# Notebook: nanobody designs against the immunity protein CdiI

The target was CdiI, a bacterial immunity protein of the kind that protects a cell from the toxin used in contact-dependent growth inhibition. The binder was a nanobody. Every structure and every outcome below was computed, by comparing interface scores from a structure prediction model; nothing was measured at the bench.

Target sequence: MNMEEILNPVEIAIDNEDSDDGFFSVGFILNFDVDQVPHNIGLCRDAYENPDSIYVEPDDQIYGFRTRNASFTVNELILTISLHDENKFYWDGSKSVRIKLDPKKKDDAVACLRRIFDLQP

Starting nanobody: QVQLVESGGGSVQAGGSLRLSCAASGKTDDISSMGWFRQAPGKEREGVAALIRVVGFTYYADSVKGRFTVSLDNAKNTVYLQMNSLKPEDTALYYCAARTRESFPLLEPGRYEYWGQGTQVTVSA

Modelled complex:
């Protein structure tokens, strides 16, 4: 994978309900062919059980990791997720991914990402 | 409220096939995802396969990839699990589960709101 490549999701799943469980997630389905790498990237935070970390799952749970030090930025429709700890994406060792957001879902995705990345010690 | 009823379990020899069914009733229009989970004696419940209903995205545990297929019949509100090339390691109580929100990870049991009672699958050597 080229580290400058922008990933184009075929679907963005957003779970940002104000529920009693305090769970927030954003999932990017990149390819329906699960033999493709990457084919999906999920991020979630359990604000009640693990408020100080983000769980990131690229493709499969065997590649999943928790991070306490990550950030995101959005420029126009391009989301960049950056890892600032020892973690890296398994396919090329990169510390960041760039994802094009659907204009219709951008605001909802960003709102959910703010909750996911709002880490509490 | 959603109710889920599994069927199709049974005993087969290794290499055989079974097809599980899960009929959903109640407020089924609220269902966003459905999946199959299993629990062997003395082990934790684990995800097997899941489907996001609206887009038809399917996801499989590595241990069943290529052997199991999840599908949905929207007209019957019924999800299926076609299990081929069964192994003794597949022996477990199989549960259907459903949830009303699209959420990741897809195979996390704690994100599923509704559960069936389970159907037993036994695979002999």
């Amino acid at each position: 994978m080229n580290m400058e490549e922008i990933l184009n999701p075929v679907e963005i799943a957003i779970d940002n309900e104000d529920s009693d469980d305090g769970f927030f997630s954003v999932g990017f389905i990149l390819n329906f062919d699960v033999d493709q790498v990457p084919h999906n990237i999920g991020l979630c935070r359990d604000a009640y059980e693990n408020p100080d970390s983000i769980y990131v799952e690229p493709d499969d749970q065997i590649y999943g990791f928790r991070t306490r030090n990550a950030s995101f930025t959005v420029n126009e429709l391009i989301l960049t997720i950056s890892l600032h700890d020892e973690n890296k994406f398994y396919w090329d060792g990169s510390k960041s991914v760039r994802i094009k957001l659907d204009p219709k879902k951008k605001d909802d995705a960003v709102a959910c990402l703010r909750r996911i990345f709002d880490l509490q010690p | 409220q959603v109710q889920l009823v599994e069927s199709g379990g049974g005993s087969v020899q290794a290499g055989g096939s079974l097809r599980l069914s899960c009929a959903a009733s109640g407020k089924t229009d609220d269902i966003s995802s459905m999946g199959w989970f299993r629990q062997a004696p003395g082990k934790e419940r684990e995800g097997v396969a899941a489907l996001i209903r609206v887009v038809g995205f399917t996801y499989y545990a590595d241990s069943v990839k290529g052997r199991f297929t999840v599908s949905l019949d929207n007209a019957k509100n019924t999800v299926y699990l076609q299990m081929n090339s069964l192994k003794p390691e597949d022996t477990a109580l199989y549960y259907c589960a459903a949830r009303t929100r699209e959420s990741f990870p897809l195979l996390e049991p704690g994100r599923y709101e509704y559960w069936g009672q389970g159907t037993q699958v036994t695979v002999s050597a």

The site posed a mixed chemical problem. Its rim was strongly acidic, with target residues Glu11, Asp15, Glu17, Asp21, Glu57, Asp59 and Asp60. Between these charges lay a nonpolar strip of small and greasy residues: Ala13, Gly27, Ile29, Phe32, Gly42 and Tyr55. A binder had to answer the charge and fill the strip at once.

In the starting model, CDR3 did most of this work. Binder Arg101 and Arg111 paired with target acids, while Phe104 lay on the strip. CDR2 added Val55 and Phe57 against target Phe32, and Tyr59 near Asp59. Each design below was compared with the best design so far.

## p.Phe104His

The first mutation changed binder Phe104, in CDR3. Phe104 sat against target Ala13, Gly27 and Gly42, and its backbone hydrogen-bonded to Ser25. With histidine there, the modelled interface deteriorated severely, and the starting design was kept. The model gave no trustworthy placement for His104, so no new contacts could be read. A likely reason is that histidine is more polar than phenylalanine and suits a nonpolar surface less well.

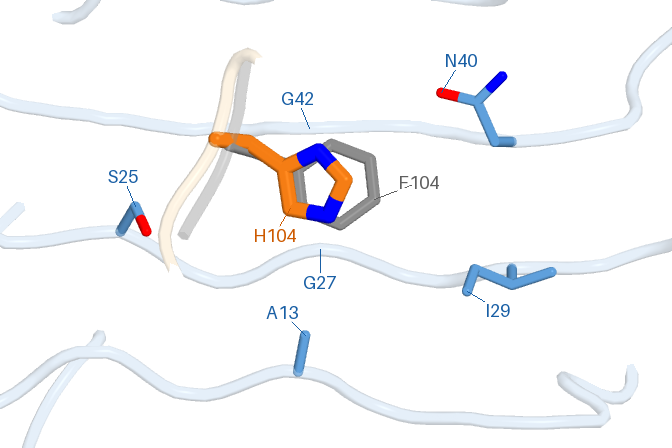
p.Phe104His, with the old side chain in gray, the new one in orange and target residues including Ala13, Gly27 and Gly42 in blue, laid onto the earlier design's pose. Each close-up shows one of several predicted models, with close polar atoms joined by dashes; the description keeps to bonds found in a majority of the models.

## p.Leu107Tyr

Binder Leu107, further along CDR3, had no lasting contact with the target. Tyrosine in its place made the design far inferior by the score, and leucine stayed. The position of Tyr107 could not be predicted with confidence. Tyrosine is bulkier and carries a hydroxyl, so poor accommodation was possible, but the contacts did not show it.

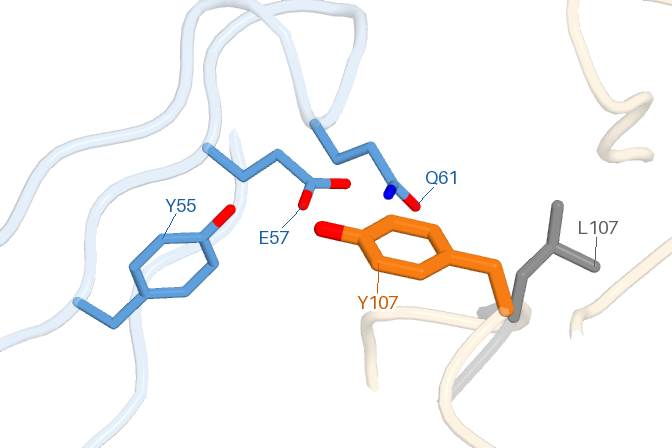
p.Leu107Tyr laid onto the earlier design's pose, near target Tyr55, Glu57 and Gln61.

## p.Arg101His

Binder Arg101, in CDR3, formed salt bridges with target Asp15 and Asp21, lay against Asp15 and Glu17, and hydrogen-bonded to Ser19. The mutation to histidine left a much poorer modelled interface and was not carried forward. Again the new residue had no reliable pose. Histidine is largely uncharged at neutral pH, so it probably answered this acidic cluster less well than arginine's full positive charge.

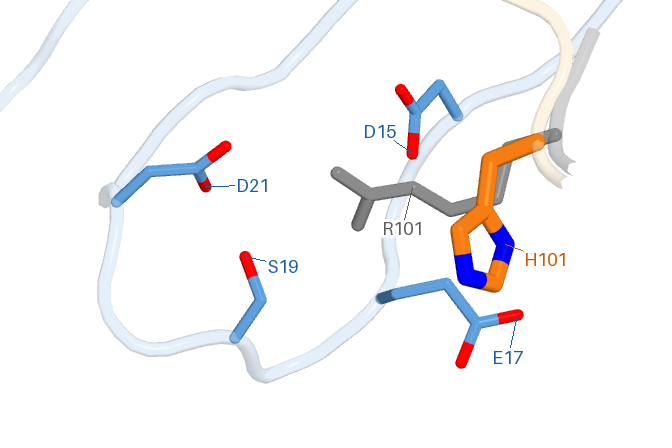
p.Arg101His laid onto the earlier design's pose, with target Asp15, Glu17, Ser19 and Asp21.

## p.Val54Ser

Binder Val54, in CDR2, made no steady contact with the target. Changing it to serine improved the modelled interface, and Ser54 was carried into the best design so far. The new side chain also lacked a steady contact in this model, so the contacts did not explain the gain. Serine's polarity may simply have suited a position not buried against the target.

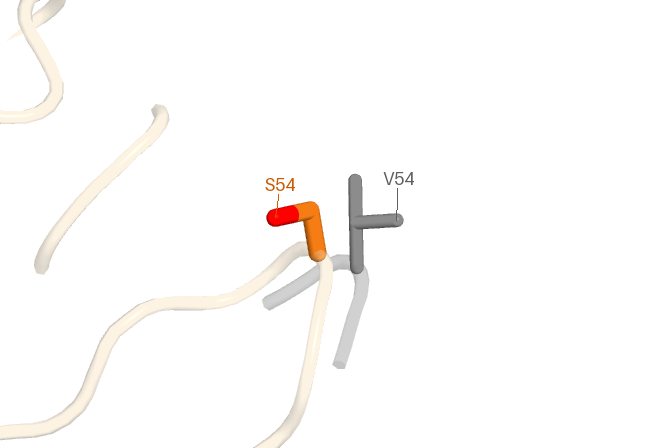
p.Val54Ser, where no target residue is close enough to be drawn.

## p.Glu102Lys with p.Phe104Tyr

Two neighbouring CDR3 residues changed together. Binder Glu102 only grazed target Ala13, Ile14, Asp15 and Ser25; Phe104 covered Ala13, Gly27 and Gly42, with its backbone bonded to Ser25. This pair was inferior by a wide margin, and both original residues remained. Neither new side chain was placed confidently. Tyrosine keeps the aromatic ring but adds a polar hydroxyl, which may have fitted the nonpolar strip badly; the lysine's share of the loss could not be separated.

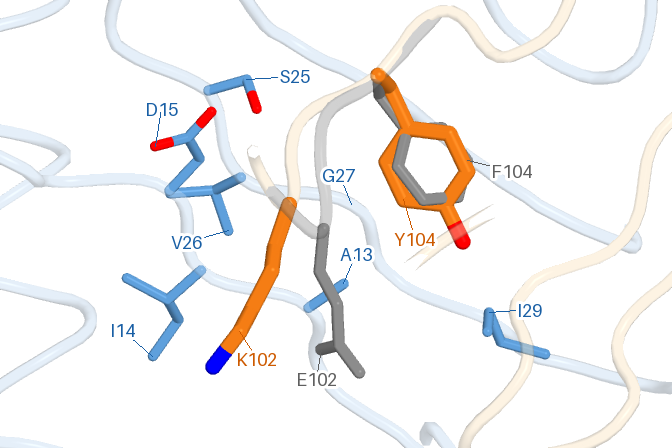
p.Glu102Lys and p.Phe104Tyr laid onto the earlier design's pose, with target residues including Ala13, Asp15, Ser25, Gly27 and Ile29.

## p.Gly56Leu

Binder Gly56, in CDR2, came only marginally near target Phe32. Leucine offered a greasy side chain beside a greasy target residue. Even so, the modelled interface deteriorated, and glycine was retained. Leu56 made no steady contact with the target, so its extra surface went unused there. The added bulk may have been unwelcome in this part of the loop.

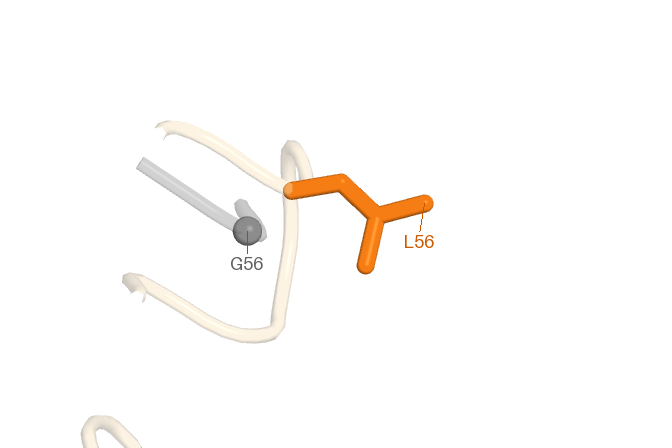
p.Gly56Leu, where no target residue is close enough to be drawn.

## p.Tyr59Asn with p.Phe104Ser

This design altered CDR2 and CDR3 together. Binder Tyr59 packed against target Asp59 and hydrogen-bonded to Glu57 and to the backbone of Asp59 and Gln61. Phe104 held its place over Ala13, Gly27 and Gly42. The double mutant scored far below the best design so far, which was left unchanged. No dependable pose emerged for either new residue. Both replacements were smaller and lacked an aromatic ring, so lost packing was a plausible cause, though the two effects could not be divided.

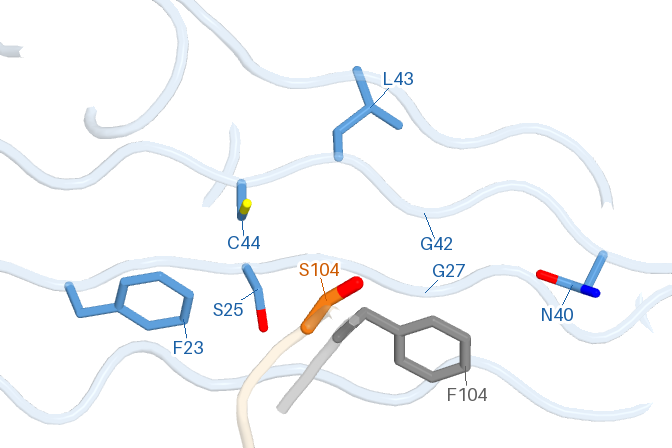
p.Phe104Ser from this double mutant, laid onto the earlier design's pose, with target residues including Ser25, Gly27, Asn40 and Gly42.

## p.Gly56Arg

Position 56 of the binder was tested again, this time with a long, positively charged side chain in place of the glycine that lay loosely by target Phe32. The result was a large deterioration, and Gly56 stayed. Arg56 could not be placed with confidence. With acids nearby, a positive charge might have looked attractive, but bulk at this glycine is the simpler suspicion, and it also fits the leucine result.

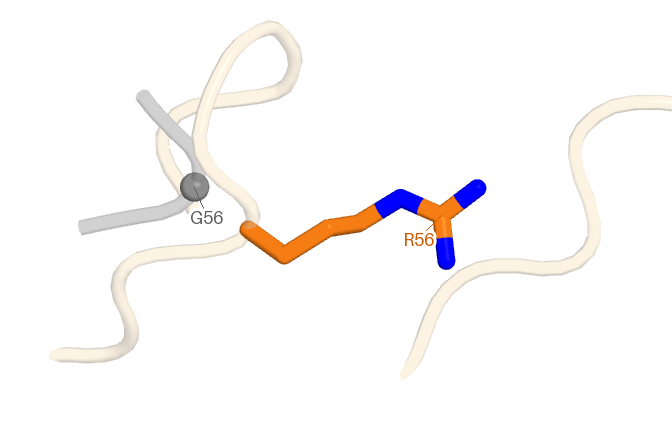
p.Gly56Arg, where no target residue is close enough to be drawn.

## p.Ser103Lys with p.Phe104Asn

Binder Ser103 hydrogen-bonded to target Asp15 and packed on it; next to it, Phe104 rested on Ala13, Gly27 and Gly42. Replacing them with lysine and asparagine gave a far worse modelled interface, and neither mutation was kept. The model was unsure where both new residues belonged. Asparagine is polar and has no ring to cover the nonpolar strip, a likely handicap. Whether Lys103 helped or hurt remained unknown.

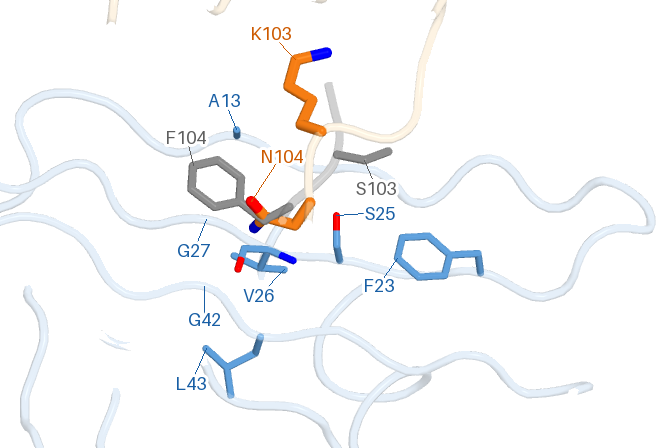
p.Ser103Lys and p.Phe104Asn laid onto the earlier design's pose, with target residues including Ala13, Phe23, Ser25, Gly27 and Gly42.

## p.Ser32Tyr with p.Glu102Asp

One mutation fell in CDR1, where binder Ser32 had no steady contact, and one in CDR3, where Glu102 made only slight contact with target Ala13, Ile14, Asp15 and Ser25. The combined design was superior by the score and became the best design so far. Tyr32 hydrogen-bonded to target Glu11, and Asp102 packed on Ala13. Elsewhere, Tyr59 gained contact with Asn40 and Phe104 with Ile29. The larger, polar tyrosine probably allowed the new bond to Glu11, but the improvement belonged to the pair, not to either mutation alone.

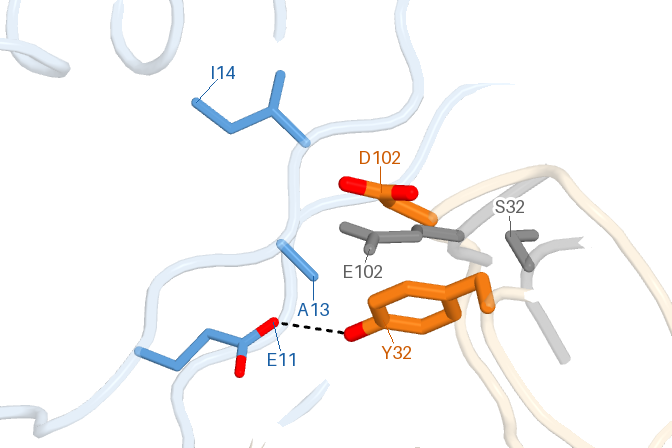
p.Ser32Tyr and p.Glu102Asp, with target Glu11, Ala13 and Ile14.

## p.Leu107Tyr, on a changed background

With Tyr32 and Asp102 now present, the tyrosine swap was repeated. Binder Leu107 by this point had a faint contact with target Gln61. The modelled interface again became much worse, and Leu107 was kept. As before, Tyr107 had no confident position. The new background had not made tyrosine acceptable, and the contacts offered no clear reason.

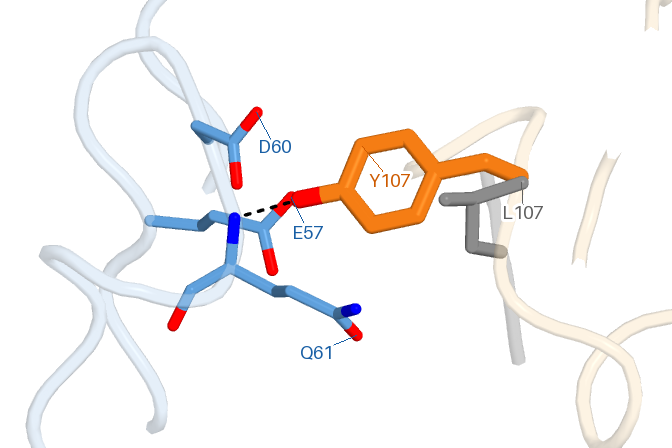
p.Leu107Tyr in the updated design, with target Glu57, Asp60 and Gln61.

## p.Ile52Val

Binder Ile52, in CDR2, packed on target Ile29. Valine preserved the branched, nonpolar character while removing one carbon. The design was superior by the score, and Val52 was carried forward. The contact with Ile29 survived, and binder Arg111 gained a salt bridge with target Asp15. The slightly smaller side chain may have fitted better, though the contacts did not establish how it influenced Arg111.

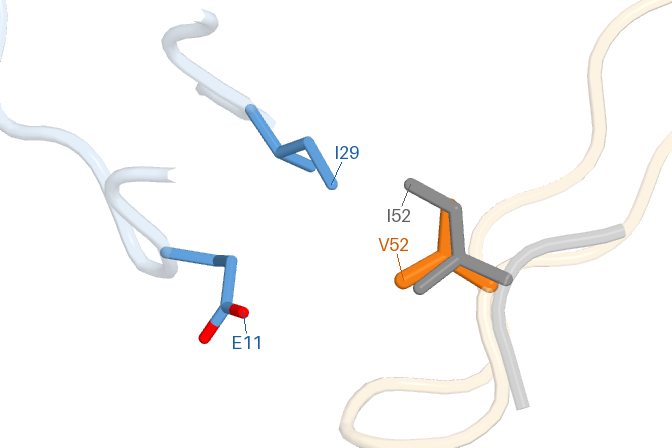
p.Ile52Val, with target Glu11 and Ile29.

## p.Asp102Thr with p.Pro105Tyr

Binder Asp102 packed on target Ala13, and Pro105 on Cys44 and Tyr55. Both were changed at once. By the score this design was far inferior, so Asp102 and Pro105 remained. Yet the model showed many contacts: Thr102 hydrogen-bonded to the backbone of Ile14, while Tyr105 packed on Phe23, Ser25, Gly42 and Cys44 and hydrogen-bonded to the backbone of Leu43. Arg101 also gained a salt bridge with Glu17, and Phe104 reached Asn40 and Ile41. In CDR2, however, Val52 lost Ile29, Ser54 lost a hydrogen bond to Glu11, and Phe57 lost His39. Those losses may have mattered, but the contacts alone did not settle why the balance was so poor.

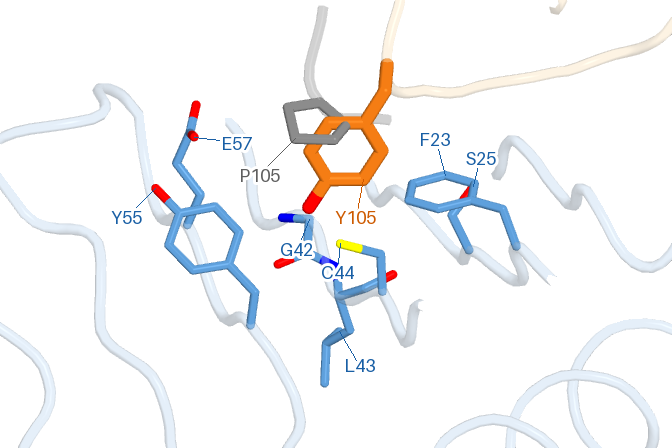
p.Pro105Tyr from this double mutant, with target residues including Phe23, Gly42, Leu43, Cys44 and Tyr55.

## p.Arg101Asn

Binder Arg101 still bridged target Asp15 and Asp21 and lay against Asp15 and Glu17. Asparagine kept some polarity but gave up the charge and much of the length. The modelled interface deteriorated greatly, and arginine stayed. Asn101 had no secure placement. As with histidine, losing a full positive charge opposite several acids was the most likely reason.

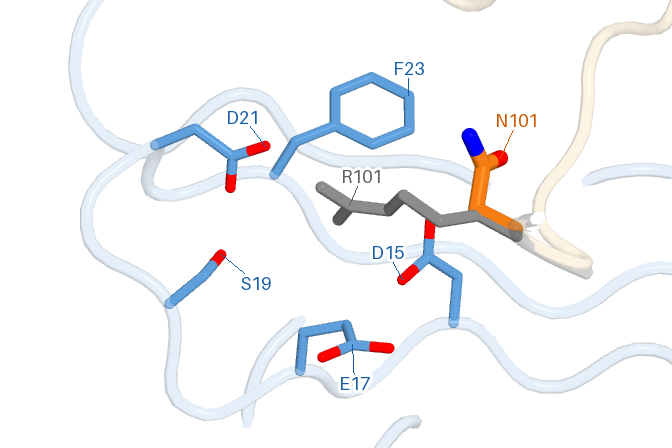
p.Arg101Asn laid onto the earlier design's pose, with target Asp15, Glu17, Ser19, Asp21 and Phe23.

## p.Leu107Tyr with p.Gly110Ser

Here the tyrosine at binder position 107 was joined by serine at Gly110, a CDR3 residue without steady target contact. Leu107 itself only skimmed target Gln61. The pair was much worse than the best design so far and was dropped. This time Tyr107 was visible, hydrogen-bonded to Glu57 and packed on Glu57 and Gln61, while Ser110 touched nothing steadily. Meanwhile, Val52 lost Ile29, Ser54 lost its bond to Glu11, and Tyr59 lost Asn40. New contacts at position 107 may have come at the expense of CDR2.

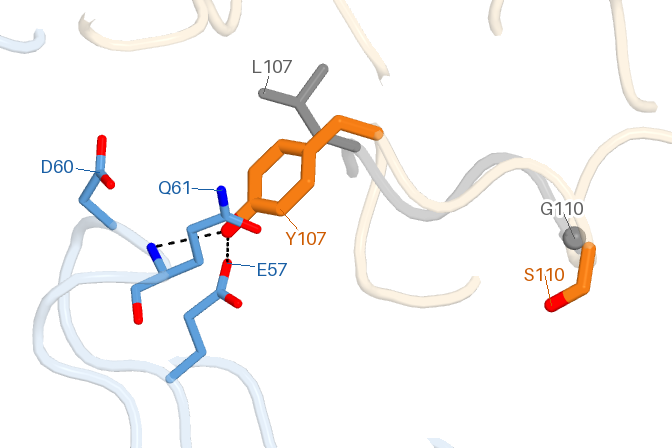
p.Leu107Tyr and p.Gly110Ser, with target Glu57, Asp60 and Gln61.

## p.Thr58Pro

Binder Thr58, in CDR2, had no steady target contact. Proline there left the modelled interface essentially unchanged by the score, and threonine was retained. Pro58 packed on target Phe32, and the Tyr59 side chain gained hydrogen bonds to the backbone of Asp59 and Asp60. A nonpolar proline beside phenylalanine is reasonable chemistry, but these added contacts brought no predicted advantage.

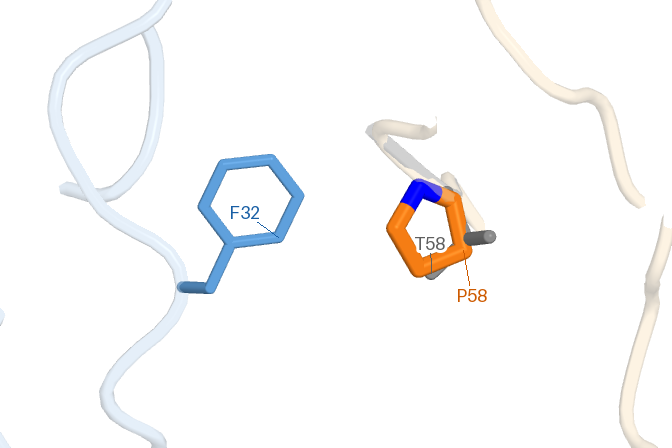
p.Thr58Pro, with target Phe32.

## p.Leu107Tyr, alone once more

The single mutation was now made with Val52 in place. Binder Leu107 still had only its weak touch on target Gln61. The design was again far inferior, and leucine remained. Tyr107 packed on Asp60 and Gln61, but Phe57 lost Asn40, and Tyr59 lost both its hydrogen bond to Glu57 and its packing on Asp59. The local gain apparently did not repay those losses.

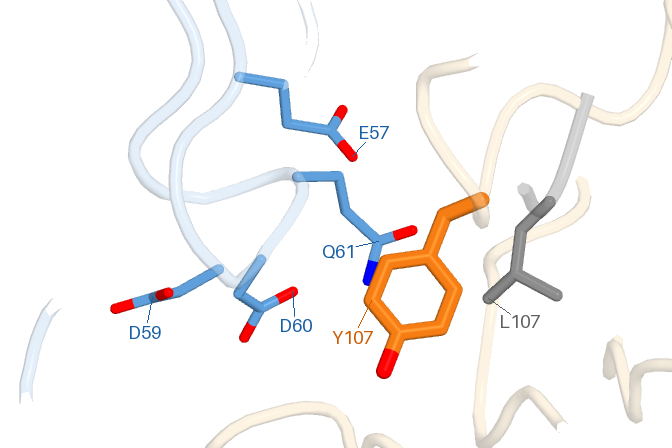
p.Leu107Tyr in the design carrying Val52, with target Glu57, Asp59, Asp60 and Gln61.

## p.Glu108Met

Binder Glu108, in CDR3, made no steady contact. Methionine removed a negative charge from a binder facing an acidic target and offered a flexible nonpolar chain. The modelled interface nevertheless deteriorated, and Glu108 was kept. Met108 did pack on target Phe23 and Tyr55, and Asp62 gained hydrogen bonds to Asp60, through its backbone, and to Tyr63. But Tyr59 lost Asn40, Glu57 and the backbone of Gln61, while gaining a bond to the backbone of Asp59. Disturbance of Tyr59 may have outweighed the new nonpolar contacts.

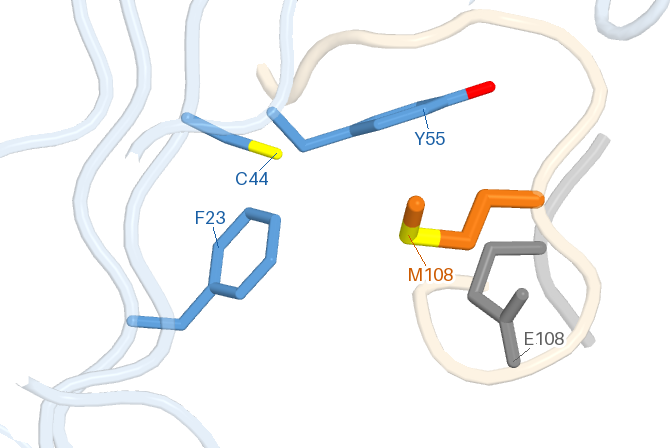
p.Glu108Met, with target Phe23, Cys44 and Tyr55.

## The best design overall

The best design overall was the one reached with p.Ile52Val. It carried p.Ser32Tyr, p.Ile52Val, p.Val54Ser and p.Glu102Asp, and by the score it was far superior to the start, with a confidently predicted interface.

Final nanobody: QVQLVESGGGSVQAGGSLRLSCAASGKTDDIYSMGWFRQAPGKEREGVAALVRSVGFTYYADSVKGRFTVSLDNAKNTVYLQMNSLKPEDTALYYCAARTRDSFPLLEPGRYEYWGQGTQVTVSA

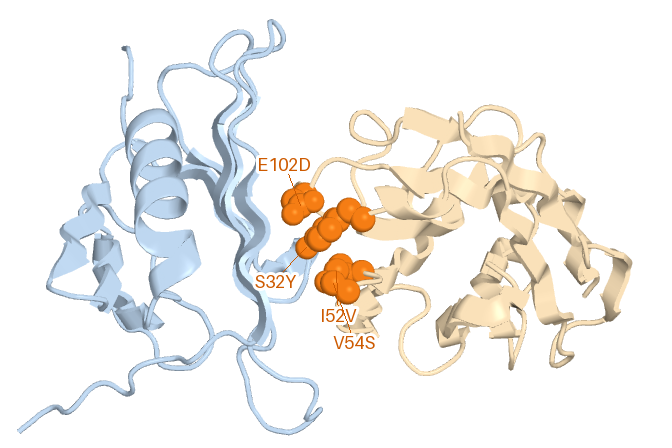
The whole final complex, with the target in pale blue, the binder in pale orange and the side chains that differ from the start as orange spheres.

## What this target wants from a binder

The predictions favor a nonpolar aromatic side chain at binder position 104, lying on target Ala13, Gly27, Ile29 and Gly42. Phenylalanine outscored every design with a substitute there, although only histidine was tested alone. They also favor arginine at 101, opposite target Asp15, Glu17 and Asp21; both neutral or largely neutral replacements scored far worse. Arg111 adds salt bridges to Asp15 and Asp21 in the final model but was never varied.

In CDR2, a compact nonpolar residue suits position 52 against target Ile29, with valine preferred to isoleucine. Serine is preferred to valine at 54, and in the final model it hydrogen-bonds to Glu11. Glycine is the best choice tested at 56, where bulk is best avoided. Tyr59 links Asn40, Glu57, Asp59, Asp60 and the backbone of Gln61; keeping it seems prudent, though its only replacement came alongside a change at 104.

Tyr32 and Asp102 are favored as a pair, with their separate contributions unresolved. Ser103 and Pro105 make useful-looking contacts, but their replacements were also tested only in pairs. Leucine should stay at 107, since tyrosine scored far worse on every background, and glutamate is preferred to methionine at 108.

The broader lesson is to match positive charge to the acidic cluster, keep the central strip covered by a nonpolar ring, and distrust a new contact that loosens CDR2. In these predictions, more contacts did not reliably mean a better interface.